# Tuning a minibinder against CsoR

CsoR is a copper-sensing transcriptional repressor, here from Actinomycetes. The site is a mostly helical surface toward its C terminus, where hydrophobic side chains lie among charged ones. A 91-residue minibinder meets it with its third and fourth helices.

Target sequence: MVGDEEAIGAVLNRLRRAQGQLAGVISMIEQGRECKDVVTQLAAVSRALDRAGFKIVATGLRECVTEGTASDGGTRKMGVDELEKLFLALA

Starting binder: GRREQLRLLREIRGTYFNHVGSVPEEFITDDDRRRIEHVRSLFDEGFAALGLSREFVARMFIAVMVRMILLGAEDDLVFKVYRLARRLLRA

Computed backbone of the complex, before any changes:
């Protein structure tokens, strides 16, 4: 998950969006907003984090299956077994 | 529980085969067909099993995602499978 500026940028954009949304959730709680509103926004944060995790795993999968053309950034290339463990860790 | 596990496994299988079925035959090599049938055998194994180990879910998920990505599935569709697989781990 490194060395590809486009993949890194996509992950960072999703994480920054999640960070902003989380700040919004905190503000809603401080203002005493209704539980329904807070949970709805918190669900959006969770989905944004899931998207970021997915993008990391999907990038690793693409590199795993395209051995001859993968960008070489040291530890970026992972085997199927390691990708399985990363998937389990994100669960 | 077990009923939720089977429901999620069925949804993953349906999403997978709907995508595979949408790929024009001229883009599917003999190797692709063999690997698609391997993924089918993993679903059959999962439905026949009394329960789904975390290791099996990870193995099935990686195999499914590799096939979907290589056969041109859009990120949103692959993300759907990713989320279903994570729910399956918790079911």
């Amino acid at each position: 998950m490194v060395g590809d500026e486009e993949a890194i940028g996509a992950v960072l954009n999703r994480l920054r969006r999640a960070q902003g949304q989380l700040a919004g959730v905190i503000s809603m709680i401080e203002q005493g907003r209704e539980c329904k509103d807070v949970v709805t926004q918190l669900a959006a944060v969770s989905r944004a984090l899931d998207r970021a995790g997915f993008k990391i795993v999907a990038t690793g999968l693409r590199e795993c299956v395209t051995e001859g053309t993968a960008s070489d950034g040291g530890t970026r290339k992972m085997g199927v077994d390691e990708l399985e463990k990363l998937f389990l860790a994100l669960a | 529980g077990r009923r939720e596990q089977l429901r999620l496994l069925r949804e993953i299988r349906g999403t997978y085969f709907n995508h595979v079925g949408s790929v024009p035959e001229e883009f599917i090599t003999d190797d692709d067909r063999r690997r698609i049938e391997h993924v089918r055998s993993l679903f059959d194994e999962g439905f026949a099993a009394l329960g789904l180990s975390r290791e099996f879910v990870a193995r099935m998920f990686i195999a499914v995602m590799v096939r979907m990505i290589l056969l041109g599935a859009e990120d949103d569709l692959v993300f759907k499978v990713y989320r279903l697989a994570r729910r399956l781990l918790r079911a």

All structures and binding effects here are computed estimates, and none has been tested experimentally. Each variant makes one substitution in the parent, meaning the best binder so far.

## p.Asp76Glu

Q: How does p.Asp76Glu affect binding?

A: Predicted binding is unchanged. Either acid at this helix 4 position forms a salt bridge with target Arg51, so the extra length seems to matter little. The starting design remains the parent.

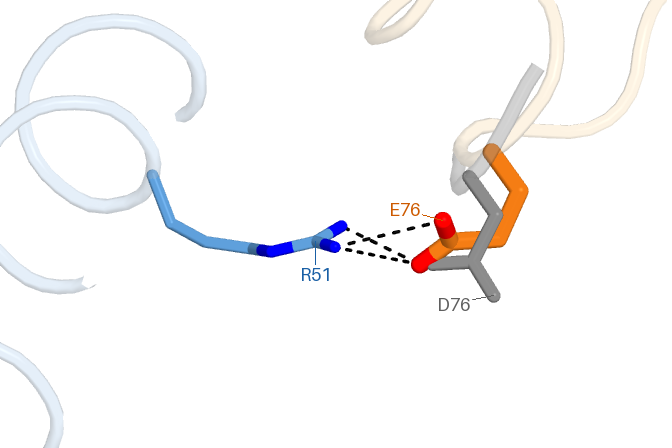
Binder p.Asp76Glu beside target Arg51, with the old side chain gray, the new one orange and the target blue. Throughout, dashed lines are the polar contacts of just the one model drawn; the text goes by what most predictions agree on, which may be fewer bonds.

## p.Arg86Val

Q: If we swap in p.Arg86Val, does the binder hold on any differently?

A: Not really; the prediction is much as before. On helix 4, Arg86 pairs with target Asp50, touches Phe87 and hydrogen-bonds to the Leu90 backbone. Valine gives up the polar links but rests against target Phe87 and Ala91, which may compensate. Arg86 stays.

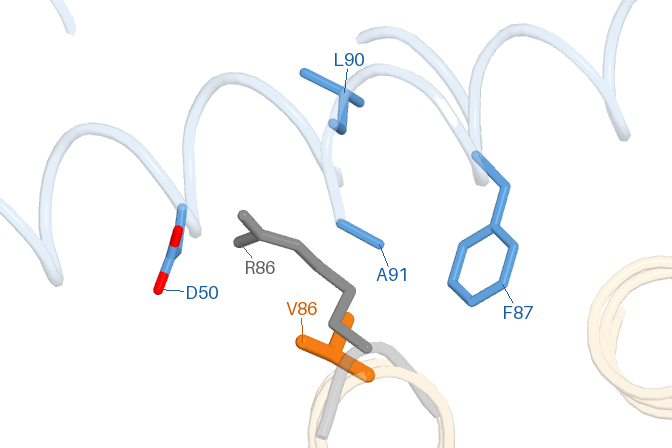
Binder p.Arg86Val with target Asp50, Phe87, Leu90 and Ala91.

## p.Ala58Lys

Q: Does p.Ala58Lys cost us anything in binding?

A: Yes, predicted binding falls sharply. Binder Ala58, on helix 3, nestles among target Glu84, Phe87 and Leu88. With lysine, the binder cannot be placed reliably, so there are no new contacts to read. A long, charged side chain probably cannot fit where the methyl group sits. Alanine stays.

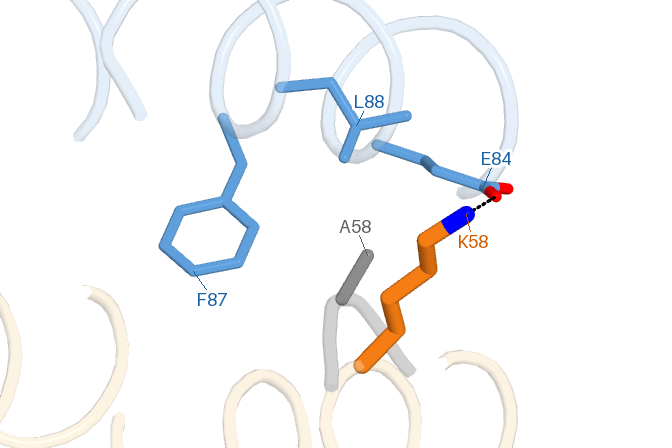
Binder p.Ala58Lys with target Glu84, Phe87 and Leu88.

## p.Arg83Met

Q: Does binding drop with p.Arg83Met?

A: No, it is predicted to climb. Arg83 on helix 4 forms a salt bridge with target Asp50 but also lies near the target's positive Arg47. Neutral methionine leans on Asp50, and relief from repulsion plausibly outweighs the lost bridge. Binder Arg54 also gains a hydrogen bond to the backbone of target Leu88. This variant becomes the parent.

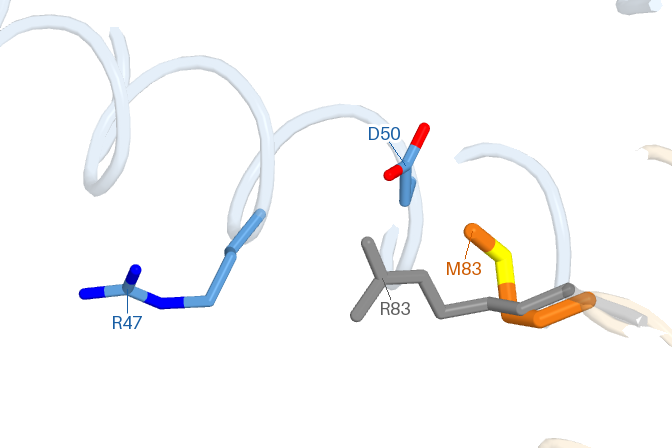
Binder p.Arg83Met with target Arg47 and Asp50.

## p.Phe61Ala

Q: What should we expect from p.Phe61Ala relative to the parent?

A: Binding is likely comparable. Alanine on helix 3 still touches target Phe87, as the ring does. Binder Arg59 gains contact with target Glu84, while binder Arg54 loses its hydrogen bond and Met65 some packing. These shifts may offset one another, and Phe61 stays.

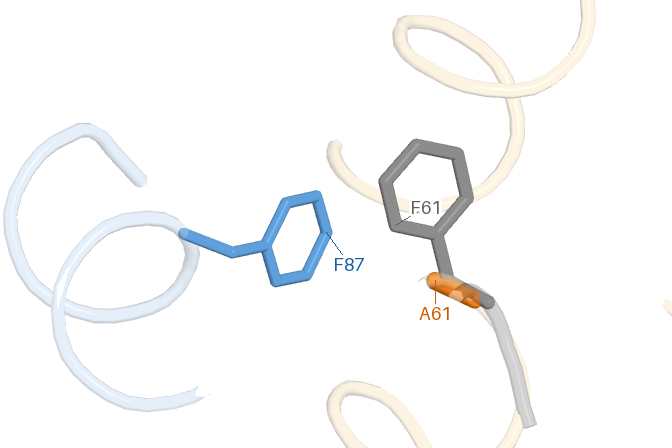
Binder p.Phe61Ala with target Phe87.

## p.Asp75Glu

Q: What is the binding outcome of p.Asp75Glu?

A: Modelled binding is about the same. Asp75 on helix 4 pairs with target Lys55 and Arg62. Glutamate keeps the Lys55 bridge and exchanges the other for packing against target Phe54, apparently an even trade. The parent keeps aspartate.

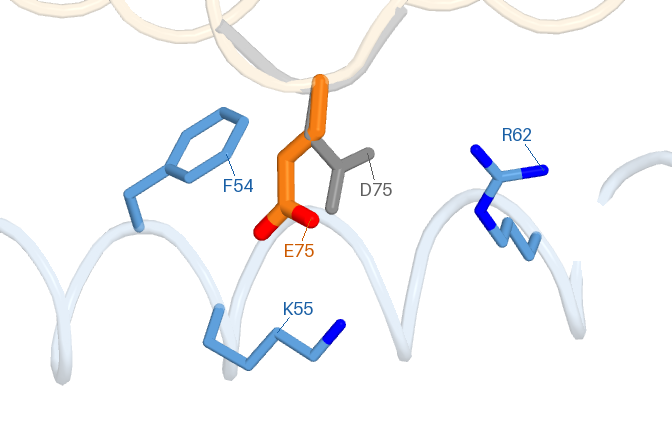
Binder p.Asp75Glu with target Phe54, Lys55 and Arg62.

## p.Leu89Val

Q: With p.Leu89Val swapped in, does the binder's hold change?

A: Yes, it is predicted to hold on better. Near the end of helix 4, Leu89 touches target Phe87, Leu88 and Ala91. Valine lets go of Leu88 alone, and binder Arg86 now reaches target Ala91. The shorter side chain may let this end of the helix settle more comfortably. The substitution carries forward.

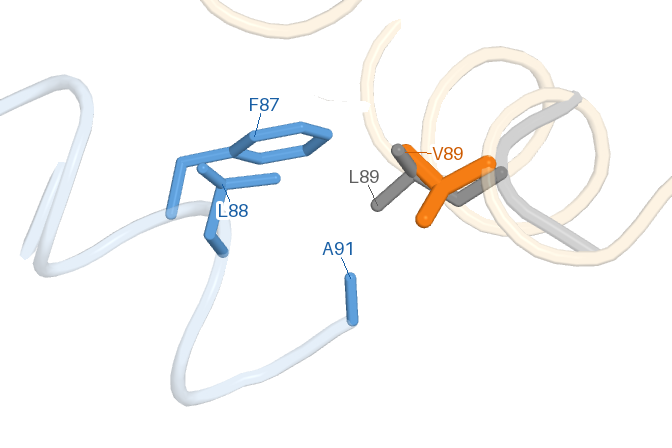
Binder p.Leu89Val with target Phe87, Leu88 and Ala91.

## p.Val78Leu

Q: Is there a binding cost to p.Val78Leu?

A: No, predicted binding improves. Both side chains on helix 4 meet target Phe54, but leucine's longer reach may fit the ring better. Nearby packing shifts too: binder Phe61 gains target Val57, while binder Met65 loses target Phe54, Val57 and Ala58. This variant is the new parent.

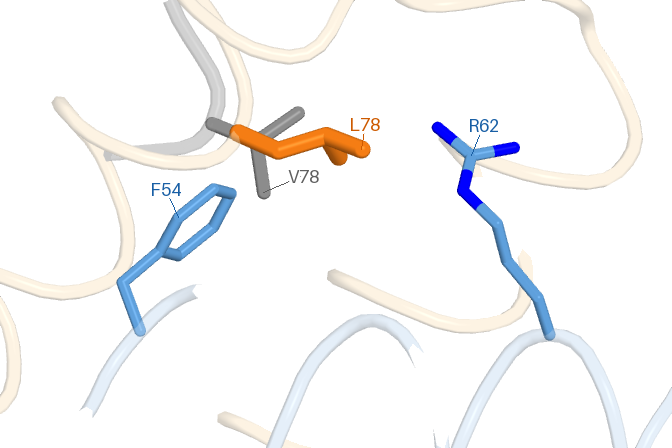
Binder p.Val78Leu with target Phe54 and Arg62.

## p.Arg86Val in the current parent

Q: Does binding drop with p.Arg86Val in this background?

A: No, it is expected to hold steady. Arginine now already touches target Phe87 and Ala91, so valine merely keeps that packing while shedding the links to Asp50 and Leu90. This suggests that those polar links add little net benefit. The parent is unchanged.

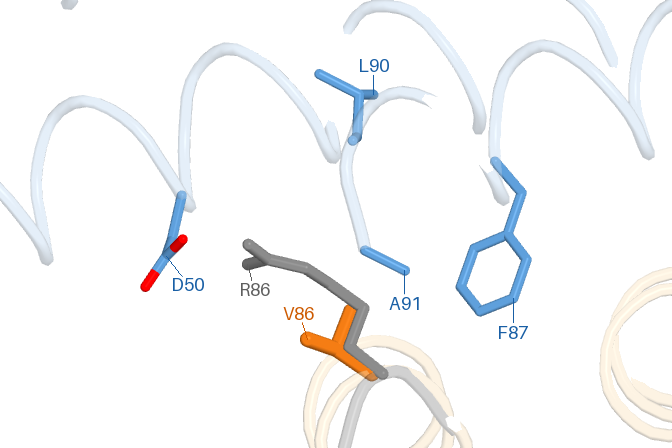
Binder p.Arg86Val beside target Asp50, Phe87, Leu90 and Ala91.

## p.Phe27Asn

Q: How should p.Phe27Asn compare with the parent?

A: Predicted binding is comparable. This position lies in a binder loop, and neither residue makes lasting contact with the target, which probably explains the indifference. Phe27 stays.

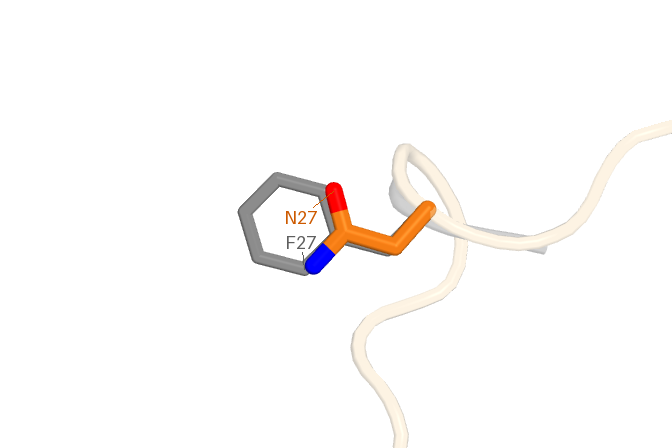
Binder p.Phe27Asn, with no target residue near enough to draw.

## p.Arg86Lys

Q: What does p.Arg86Lys do to binding?

A: Computed binding is essentially unchanged. Lysine keeps the positive charge and reproduces arginine's contacts with the target: the Asp50 salt bridge, the Leu90 backbone hydrogen bond and the packing against Phe87 and Ala91. The parent retains arginine.

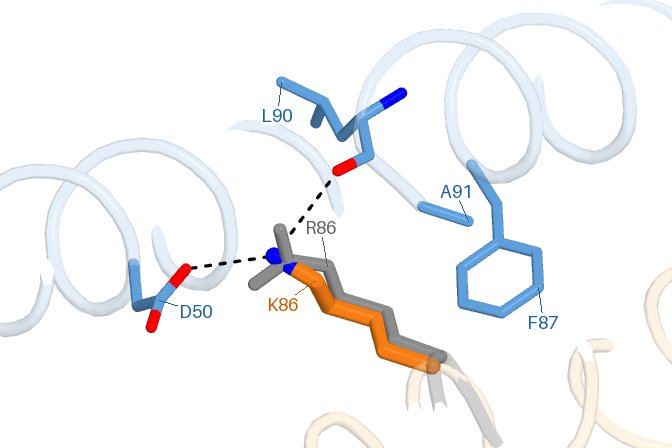
Binder p.Arg86Lys with target Asp50, Phe87, Leu90 and Ala91.

## p.Leu70Phe

Q: If we swap in p.Leu70Phe, is the grip any different?

A: Not really, according to the prediction. Either hydrophobic residue on helix 3 covers target Val65. With phenylalanine, binder Ile69 also reaches Val65, to no evident advantage. Leucine stays.

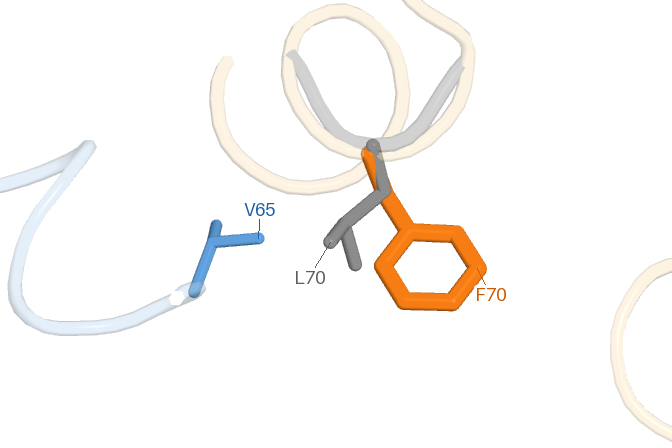
Binder p.Leu70Phe with target Val65.

## p.Arg59Asn

Q: Does p.Arg59Asn cost any binding?

A: No cost is predicted. Arg59 on helix 3 only grazes target Glu84, whereas asparagine hydrogen-bonds to it. That bond may simply replace one with water. The substitution is not kept.

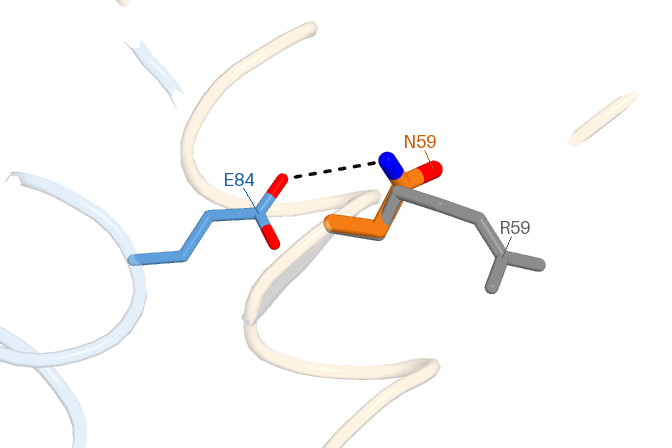
Binder p.Arg59Asn with target Glu84.

## p.Arg54Lys

Q: Does binding fall with p.Arg54Lys?

A: No, modelled binding holds steady. Arg54 on helix 3 lies against target Leu88 and hydrogen-bonds to its backbone. Lysine just brushes that residue, suggesting that these contacts are dispensable. Arg54 remains.

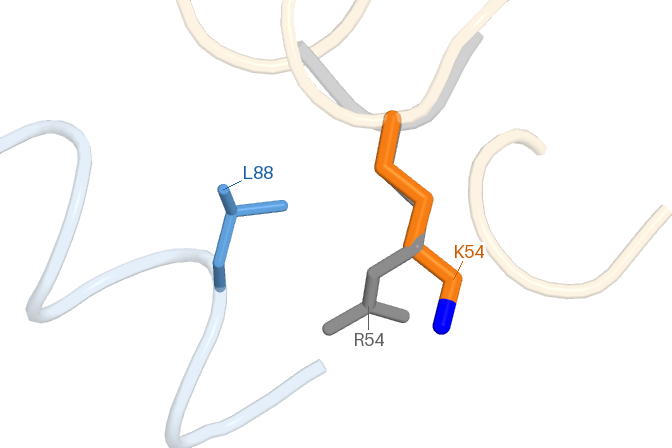
Binder p.Arg54Lys with target Leu88.

## p.Ala85Phe

Q: What is expected of p.Ala85Phe against the parent?

A: Likely similar binding. Both residues on helix 4 contact target Phe87, and in the variant binder Phe61 picks up target Leu61. There seems to be room for a ring but no reward for it, so alanine stays.

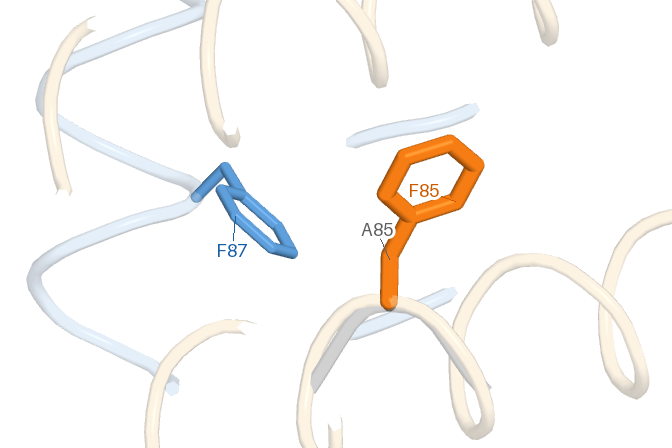
Binder p.Ala85Phe with target Phe87.

## p.Arg59Pro

Q: How does binding fare with p.Arg59Pro?

A: It is predicted to stay level. Proline rests against target Glu84, which arginine hardly reaches. Proline often disrupts helices, and the contacts do not explain why it is tolerated here. The parent stands.

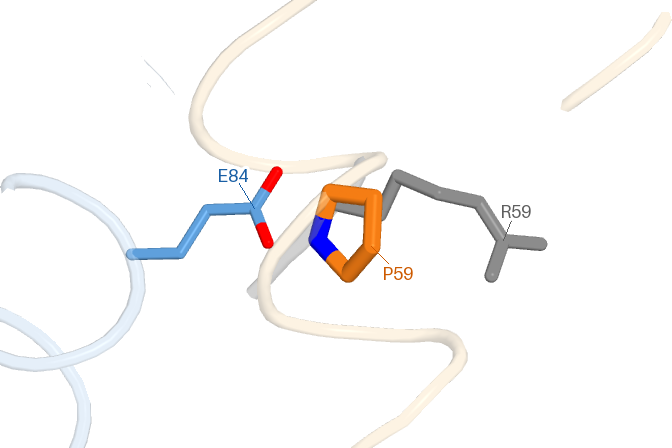
Binder p.Arg59Pro with target Glu84.

## p.Val78Leu + p.Arg83Met + p.Leu89Val

The best design combines these three helix 4 substitutions. Its predicted binding is far better than that of the starting design, and its interface is modelled with confidence.

Final binder: GRREQLRLLREIRGTYFNHVGSVPEEFITDDDRRRIEHVRSLFDEGFAALGLSREFVARMFIAVMVRMILLGAEDDLLFKVYMLARRLVRA

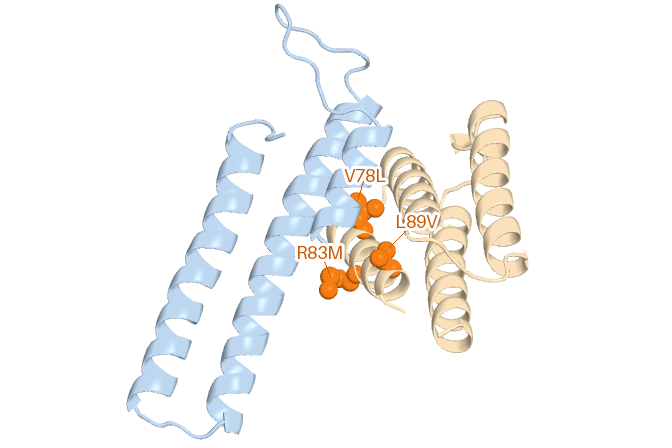
The final complex, with the target pale blue, the binder pale orange and the side chains that differ from the start as orange spheres.

## What CsoR wants from a binder

The predictions favor a hydrophobic face spread over two helices. Binder Leu78, Phe79 and Tyr82 gather around target Phe54, while binder Ala58, Tyr82 and Val89 help cover target Phe87. Binder Ile62, Met65 and Ile69 meet target Leu61, and binder Val66 and Leu70 meet target Val65. Acids at binder positions 75 and 76 complement target Arg51, Lys55 and Arg62. Several of these positions are never varied, so their roles rest on modelled contacts alone.

Fit appears to matter more than added contacts. The predictions favor leucine over valine at binder position 78 but the reverse at 89, and methionine over arginine at 83. Binder positions 54, 59, 61, 70, 85 and 86 tolerate the substitutions tried without gaining from them. The things to avoid, on this evidence, are a positive charge near target Arg47 and, above all, a long, charged side chain in place of binder Ala58.